Designing a minibinder for ribosome-recycling factor

A tyrosine on a loop of ribosome-recycling factor from Candidatus Berkelbacteria marks this site, meeting both helices of a 66-residue minibinder. Every structure here is computed, and every outcome is inferred from those models rather than measured.

Target sequence: MVKDIISDAEKRMVGALSNLSEELKKIRTNRANSSLVEDIPVSYYGSTISLKEAATITTPEPSLIQIKPFDRNAIGDIELAIRNAELGFSPINDGTFVRISIPSLTEERRVELASQVKRAGENAKVQLRTLRGEAWSKVQDLVKKSEATEDDKYRSEKELNELIERMNKQVDSTVSAKEAEVMKI

Starting binder: SPEDKPWEDMTLAEKFEANSRGLLVVIRRARRRFGPGSPERRREIRRLRRMFLAAVLDDVEEALAQ

The predicted pose of the binder on its target:
Amino acid sequence: MVKDIISDAEKRMVGALSNLSEELKKIRTNRANSSLVEDIPVSYYGSTISLKEAATITTPEPSLIQIKPFDRNAIGDIELAIRNAELGFSPINDGTFVRISIPSLTEERRVELASQVKRAGENAKVQLRTLRGEAWSKVQDLVKKSEATEDDKYRSEKELNELIERMNKQVDSTVSAKEAEVMKI
Amino acid sequence: SPEDKPWEDMTLAEKFEANSRGLLVVIRRARRRFGPGSPERRREIRRLRRMFLAAVLDDVEEALAQ
Repeated sequence: MVKDIISDAEKRMVGALSNLSEELKKIRTNRANSSLVEDIPVSYYGSTISLKEAATITTPEPSLIQIKPFDRNAIGDIELAIRNAELGFSPINDGTFVRISIPSLTEERRVELASQVKRAGENAKVQLRTLRGEAWSKVQDLVKKSEATEDDKYRSEKELNELIERMNKQVDSTVSAKEAEVMKI
Repeated sequence: SPEDKPWEDMTLAEKFEANSRGLLVVIRRARRRFGPGSPERRREIRRLRRMFLAAVLDDVEEALAQ
């Protein structure tokens, strides 16, 4: 049925947008944020607690995470937990604070990441065009088999064009937001 | 926001809230680790209380130096 074909196409296009969002999450902005470290498991009194439970975490600068343990006896275990998390950041322990320097992006790396964001968006649009083409082909097959009318074909073409236009706009919005995030750093 | 600045620039109220939250967590863990009435539990809770008081007094003294 033509309505089912269009509904299925929309579901698959939403899936393509979700894949784009997941792909863009992997492109790090290298901005200091407590969420980078707050869930790191720390051994404390023979059990595991999260770093945010064991310490106050601040980000005084875009390149710096500052960690102040409540219990100074835990500072060595906190440093070890951060090293074991293998985040690519080297913690520095001064006896009161553990500090993590987040490497800043060079302009060349920033441009490369922006290029990766653009390519991901274009790949998503290619996926959307493929999904529209597959749905259109199925509609045409139903009309050829006299299981749908020419009026159904006309309406479904309009609906598919409106659908892909909406989806392309969402791709553009998602890409622009990530590009701005990357260039802001 | 307390996340936007170093510990040293936090207000007295912000530091007290952070220290109080930390104290609650660590006391609960010490109580879970050591049984009621044990010398180990008594020793650790006393240490944690002393650390909390020292932190509060240090924070007050720092604020007065401003």

That tyrosine is the target's Tyr45. The binder's helices also cover the target's Tyr44, Phe70 and Asp71, while its N-terminal loop runs along Thr59 and Pro60.

What does serine in place of Val26, in the binder's first helix, do?

Prediction: The mutant is a far poorer predicted binder. Valine rests against the target's Tyr44 and Phe70, and with serine no reliable pose emerges. This design may depend on that nonpolar contact to stay seated.

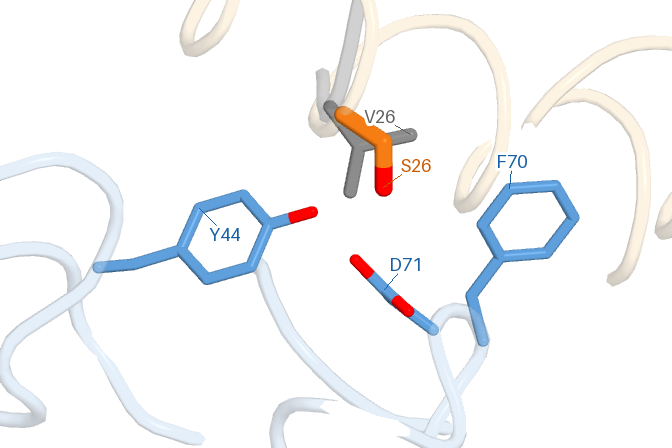
Serine in place of Val26, overlaid on the earlier pose, with the old side chain gray, the new orange, and target Tyr44, Phe70 and Asp71 blue. Here and below, any dashes link polar atoms that lie close in one sampled model; a bond that most other predictions lack is treated as absent in the text.

How does tyrosine in place of Asp4, in the binder's N-terminal loop, fare?

Prediction: The calculation strongly disfavors it. Aspartate only grazes the target's Thr59 and Pro60, and the mutant cannot be placed with confidence. Such light contacts do not explain so large a loss.

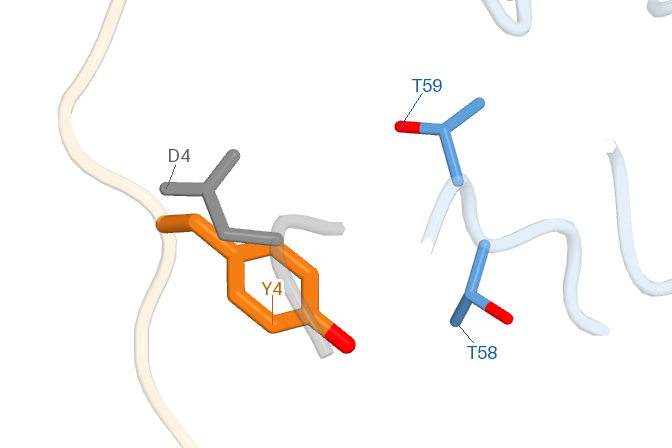
Tyrosine in place of Asp4, overlaid on the earlier pose near target Thr58 and Thr59.

What follows from isoleucine in place of Leu23 in the binder's first helix?

Prediction: The modelled interface deteriorates sharply. Leucine lies against the target's Phe70, whereas isoleucine leaves the binding pose uncertain. The two are equal in size, so branching nearer the backbone probably suits the ring or the helix less well.

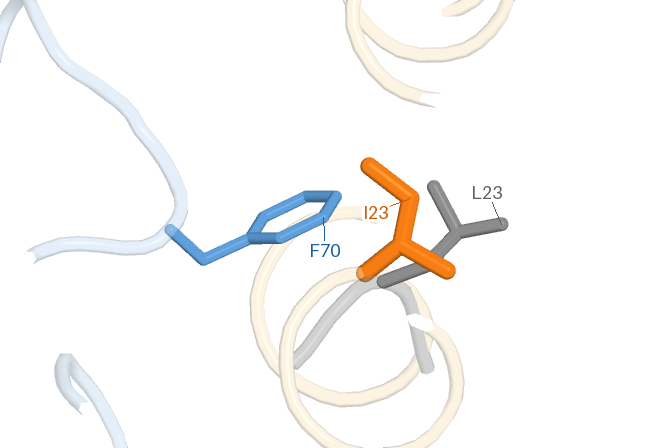
Isoleucine in place of Leu23, overlaid on the earlier pose beside target Phe70.

What if the binder's loop takes aspartate in place of Glu3 and proline in place of Asp4?

Prediction: This mutant is predicted to bind more weakly. The backbone of Glu3 hydrogen-bonds to the target's Thr59, and no dependable pose remains after the change. Proline could restrict the loop's shape, but neither substitution is tested alone.

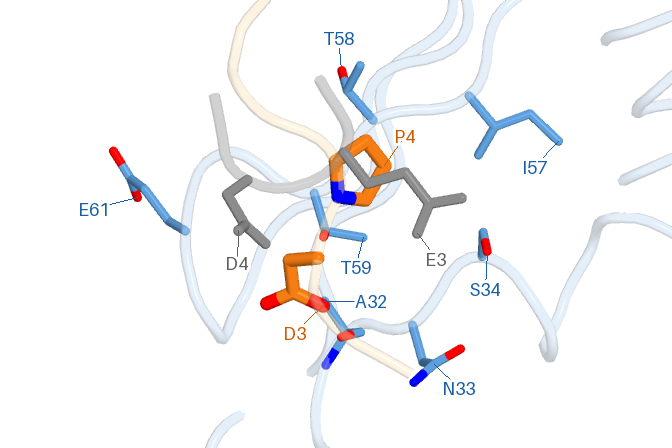
Aspartate and proline at binder positions 3 and 4, overlaid on the earlier pose near target Thr58, Thr59 and Glu61.

How does arginine in place of Lys5, in the same loop, compare?

Prediction: It is a better predicted binder and becomes the best design so far. Lysine brushes the target's Thr58 and Pro60; arginine keeps the positive charge and also brushes Thr59. These faint contacts leave the gain largely unexplained.

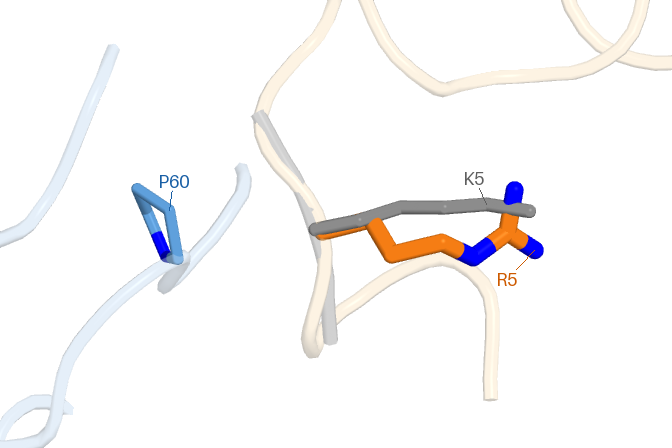
Arginine in place of Lys5, near target Pro60.

With Arg5 carried forward, what does tyrosine in place of the binder's Asp4 do?

Prediction: Binding is expected to be much weaker. Aspartate still only skims the target's Thr59 and Pro60, and tyrosine again yields no trustworthy pose from which to read a cause.

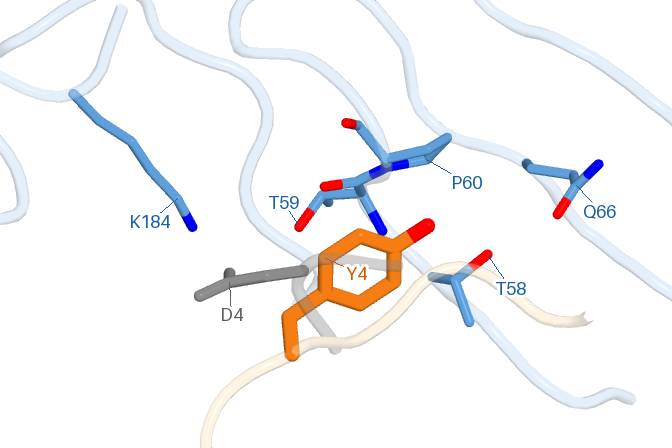
Tyrosine in place of Asp4, overlaid on the earlier pose near target Thr59, Pro60 and Gln66.

What comes of phenylalanine in place of Arg33 in the binder's first helix?

Prediction: The outcome is about level, so arginine stays. Both side chains lean on the target's Tyr45, and phenylalanine also reaches Gly46. Meanwhile the binder's Trp7 loses the target's Lys68 and Phe97, and the binder's Arg29 loses Tyr45, which may offset any gain.

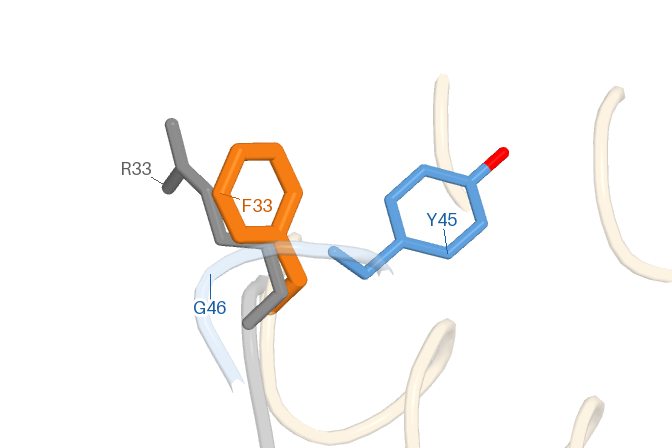
Phenylalanine in place of Arg33, beside target Tyr45 and Gly46.

How does serine in place of Val26 fare in the binder carrying Arg5?

Prediction: It is heavily disfavored by the calculation. Valine sits against the target's Tyr44, and the serine mutant has no convincing placement. This version, too, seems to need the nonpolar contact.

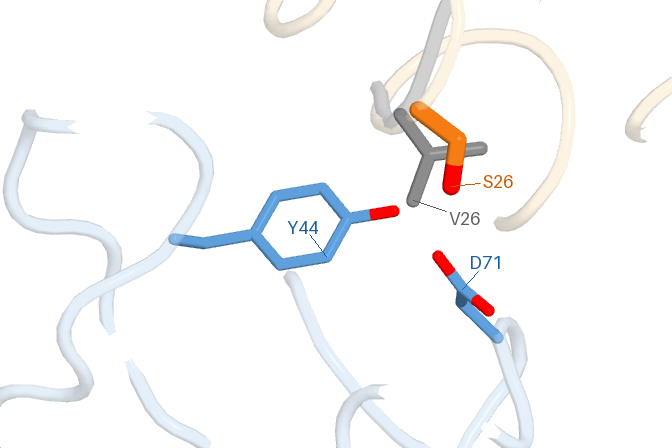
Serine in place of Val26, overlaid on the earlier pose near target Tyr44 and Asp71.

What about leucine in place of Val25 together with isoleucine in place of Val26, in the binder's first helix?

Prediction: The pair makes a poorer predicted binder. The larger side chains meet the same target residues, Glu53 and Tyr44 respectively. Elsewhere the target's Tyr45 loses its packing with the binder's Glu44 and its hydrogen bond from Arg47, suggesting that added bulk shifts the second helix.

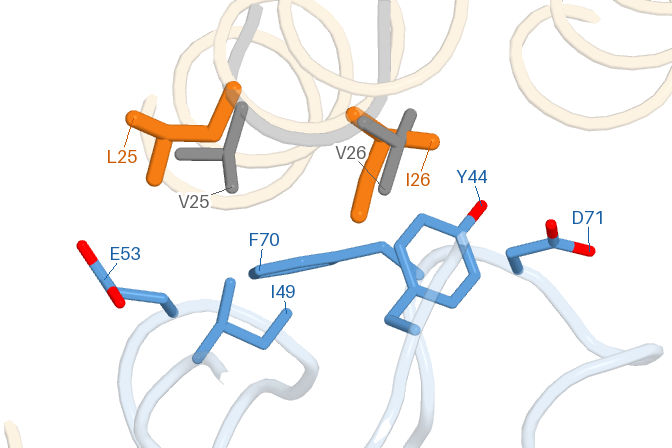
Leucine and isoleucine at binder positions 25 and 26, near target Tyr44, Glu53 and Phe70.

What happens with tyrosine in place of Asp4 in the binder's loop and methionine in place of Arg29 in its first helix?

Prediction: The modelled interface improves greatly, and both substitutions join the best design so far. Where aspartate made only glancing contact, Tyr4 hydrogen-bonds to the target's Arg31 and nestles against Arg31, Thr59, Glu61 and Pro62. The binder's Arg5 gains a backbone-to-backbone hydrogen bond with Thr59.

Methionine keeps arginine's packing against the target's Tyr44, Tyr45 and Ile49, but gives up a salt bridge to Glu53 and hydrogen bonds to Ser47 and the Thr48 backbone. A flexible nonpolar chain plausibly suits that hydrophobic patch. Tyrosine alone is disfavored and methionine is never tried alone, so the credit belongs to the pair.

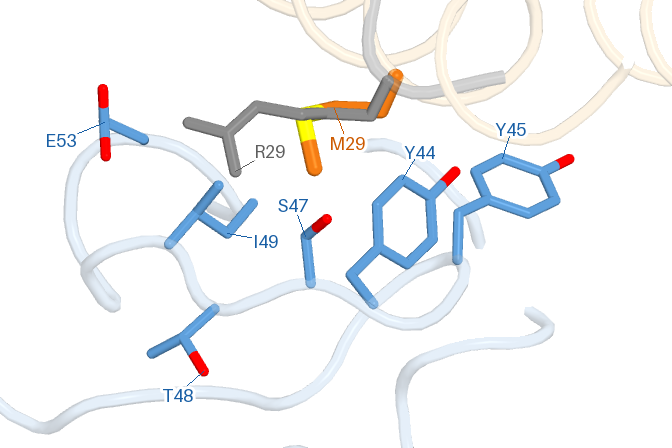
Methionine in place of Arg29, among target Tyr44, Tyr45, Ile49 and Glu53.

What is the effect of glycine in place of Ser1 at the binder's N-terminus?

Prediction: Modelled binding is essentially unchanged, and serine stays. Neither residue makes lasting contact with the target, which probably explains the indifference.

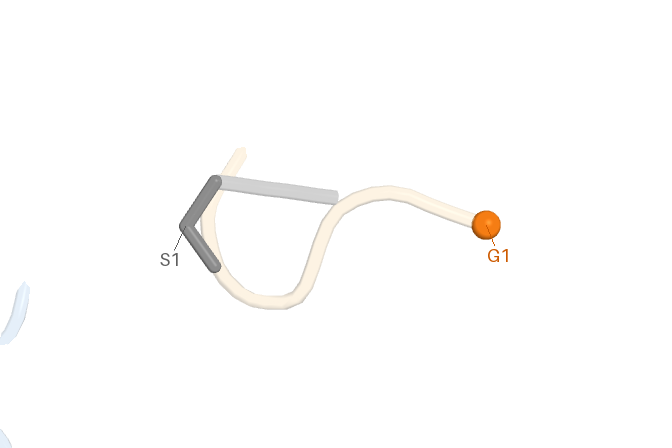
Glycine in place of Ser1, with the old binder overlaid on the new pose and no target residue near enough to draw.

In the binder carrying Tyr4, Arg5 and Met29, what does serine in place of Val26 do?

Prediction: The mutant is predicted to bind more tightly and becomes the best design so far. Valine simply touches the target's Tyr44; serine keeps that contact, adds a hydrogen bond to it and meets Phe70. The same substitution is strongly disfavored before Tyr4 and Met29 arrive, so that pair may seat the binder well enough for a small polar group to find its partner.

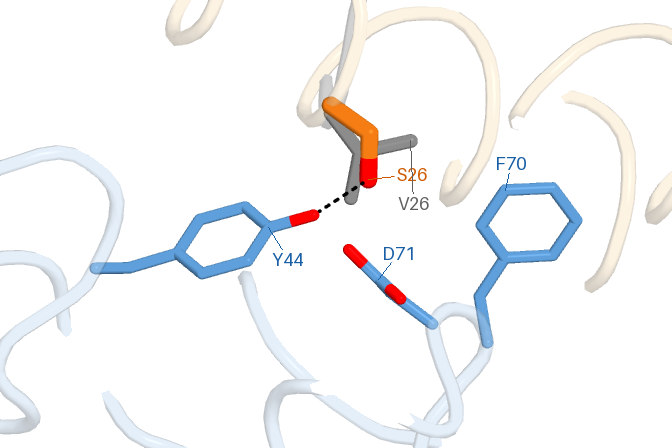
Serine in place of Val26, near target Tyr44, Phe70 and Asp71.

How does phenylalanine in place of the binder's Ser26 compare?

Prediction: The calculation disfavors it. The ring reaches the target's Ala54, Asp71 and Ala74 as well as Tyr44 and Phe70, but the hydrogen bond disappears. The binder's Met29, Ala30 and Phe34 lose the target's Tyr45, and the binder's Glu44 approaches the like-charged Asp71. The bulky ring seems to lever its neighbors out of position.

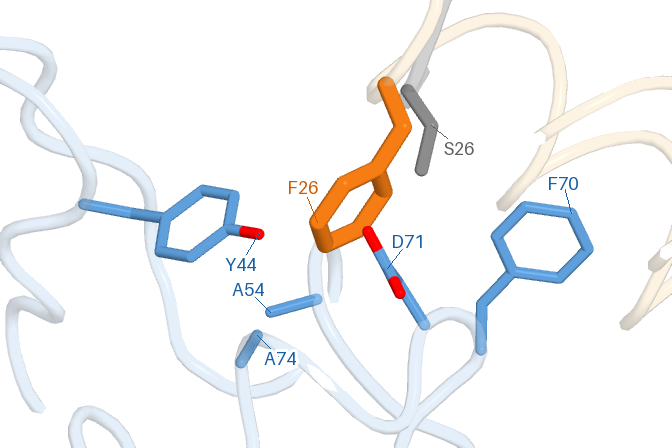
Phenylalanine in place of Ser26, among target Tyr44, Ala54, Phe70, Asp71 and Ala74.

What does methionine in place of Arg28, in the binder's first helix, do?

Prediction: The calculation has no clear preference, so arginine remains. Unlike position 29 next door, this position engages the target steadily with neither side chain.

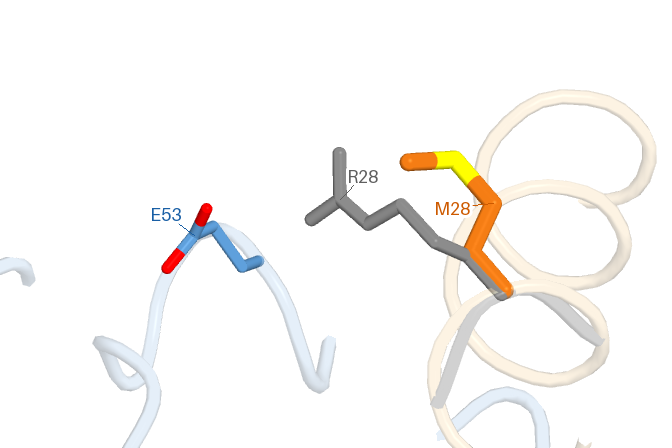
Methionine in place of Arg28, shown with target Glu53.

What if the binder's second helix takes asparagine in place of Glu44 and methionine in place of Leu48?

Prediction: The result is a much poorer predicted binder. Asparagine retains glutamate's hydrogen bond and packing with the target's Tyr45, while methionine contacts Tyr45 instead of Asp71. The lost charge or the shifted packing could matter, but these modest changes do not account for the size of the drop.

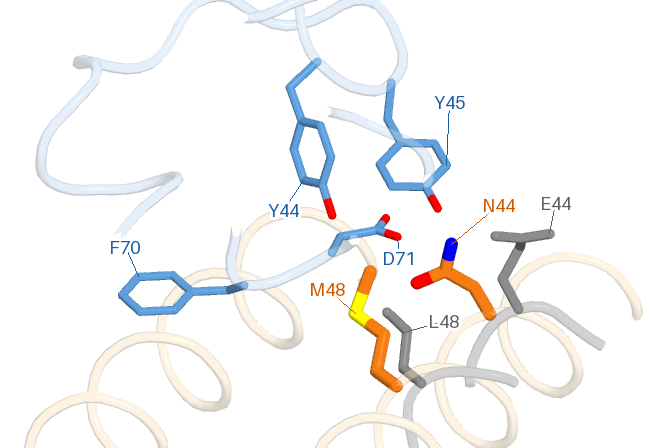
Asparagine and methionine at binder positions 44 and 48, near target Tyr44, Tyr45, Phe70 and Asp71.

How do lysine in place of Arg47 and glutamate in place of Leu48, in that same helix, fare?

Prediction: The modelled interface deteriorates severely. Arginine forms a salt bridge with the target's Asp71, hydrogen-bonds to Tyr45 and lies against Asn73, while leucine covers Asp71. The mutant has no reliable pose. Lysine may not span arginine's partners, and glutamate may repel Asp71, though their effects cannot be separated.

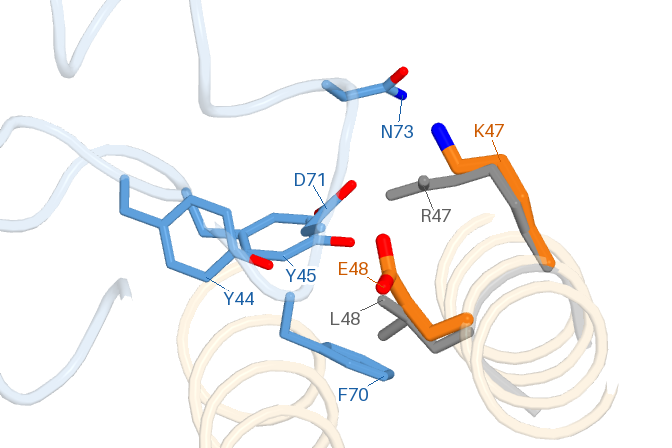
Lysine and glutamate at binder positions 47 and 48, overlaid on the earlier pose near target Tyr45, Asp71 and Asn73.

The best design overall carries Tyr4, Arg5, Ser26 and Met29. It is a far better predicted binder than the start, with a confidently modelled interface.

Final binder: SPEYRPWEDMTLAEKFEANSRGLLVSIRMARRRFGPGSPERRREIRRLRRMFLAAVLDDVEEALAQ

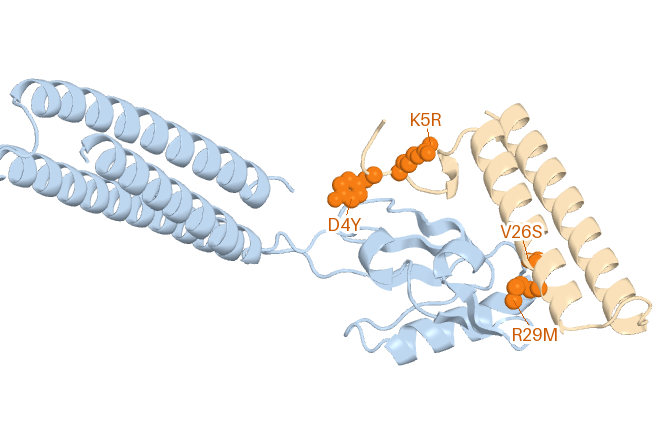
The whole final complex, with the target pale blue, the binder pale orange and the side chains that differ from the start as orange spheres.

For this target, the predictions favor a binder loop whose backbone pairs with the target's Thr59. That loop does best with arginine at position 5 and with tyrosine at 4, provided methionine at 29 accompanies it. The binder's Trp7, never varied, rests on the target's Thr56, Lys68 and Phe97.

Around the target's aromatic Tyr44, Tyr45 and Phe70, the favored first helix offers leucine at 23, flexible nonpolar methionine at 29 and a small residue at 26: serine once Tyr4 and Met29 are present, valine before. In the second helix, the predictions favor keeping Glu44 against Tyr45, positively charged Arg47 bridging Tyr45 and Asp71, and nonpolar Leu48. Binder positions 1, 28 and 33 tolerate the substitutions tried.

The calculations argue against isoleucine at 23, extra bulk around 26, aspartate and proline together at 3 and 4, and the paired changes tried in the second helix, one of which puts an acid at a position facing the target's Asp71.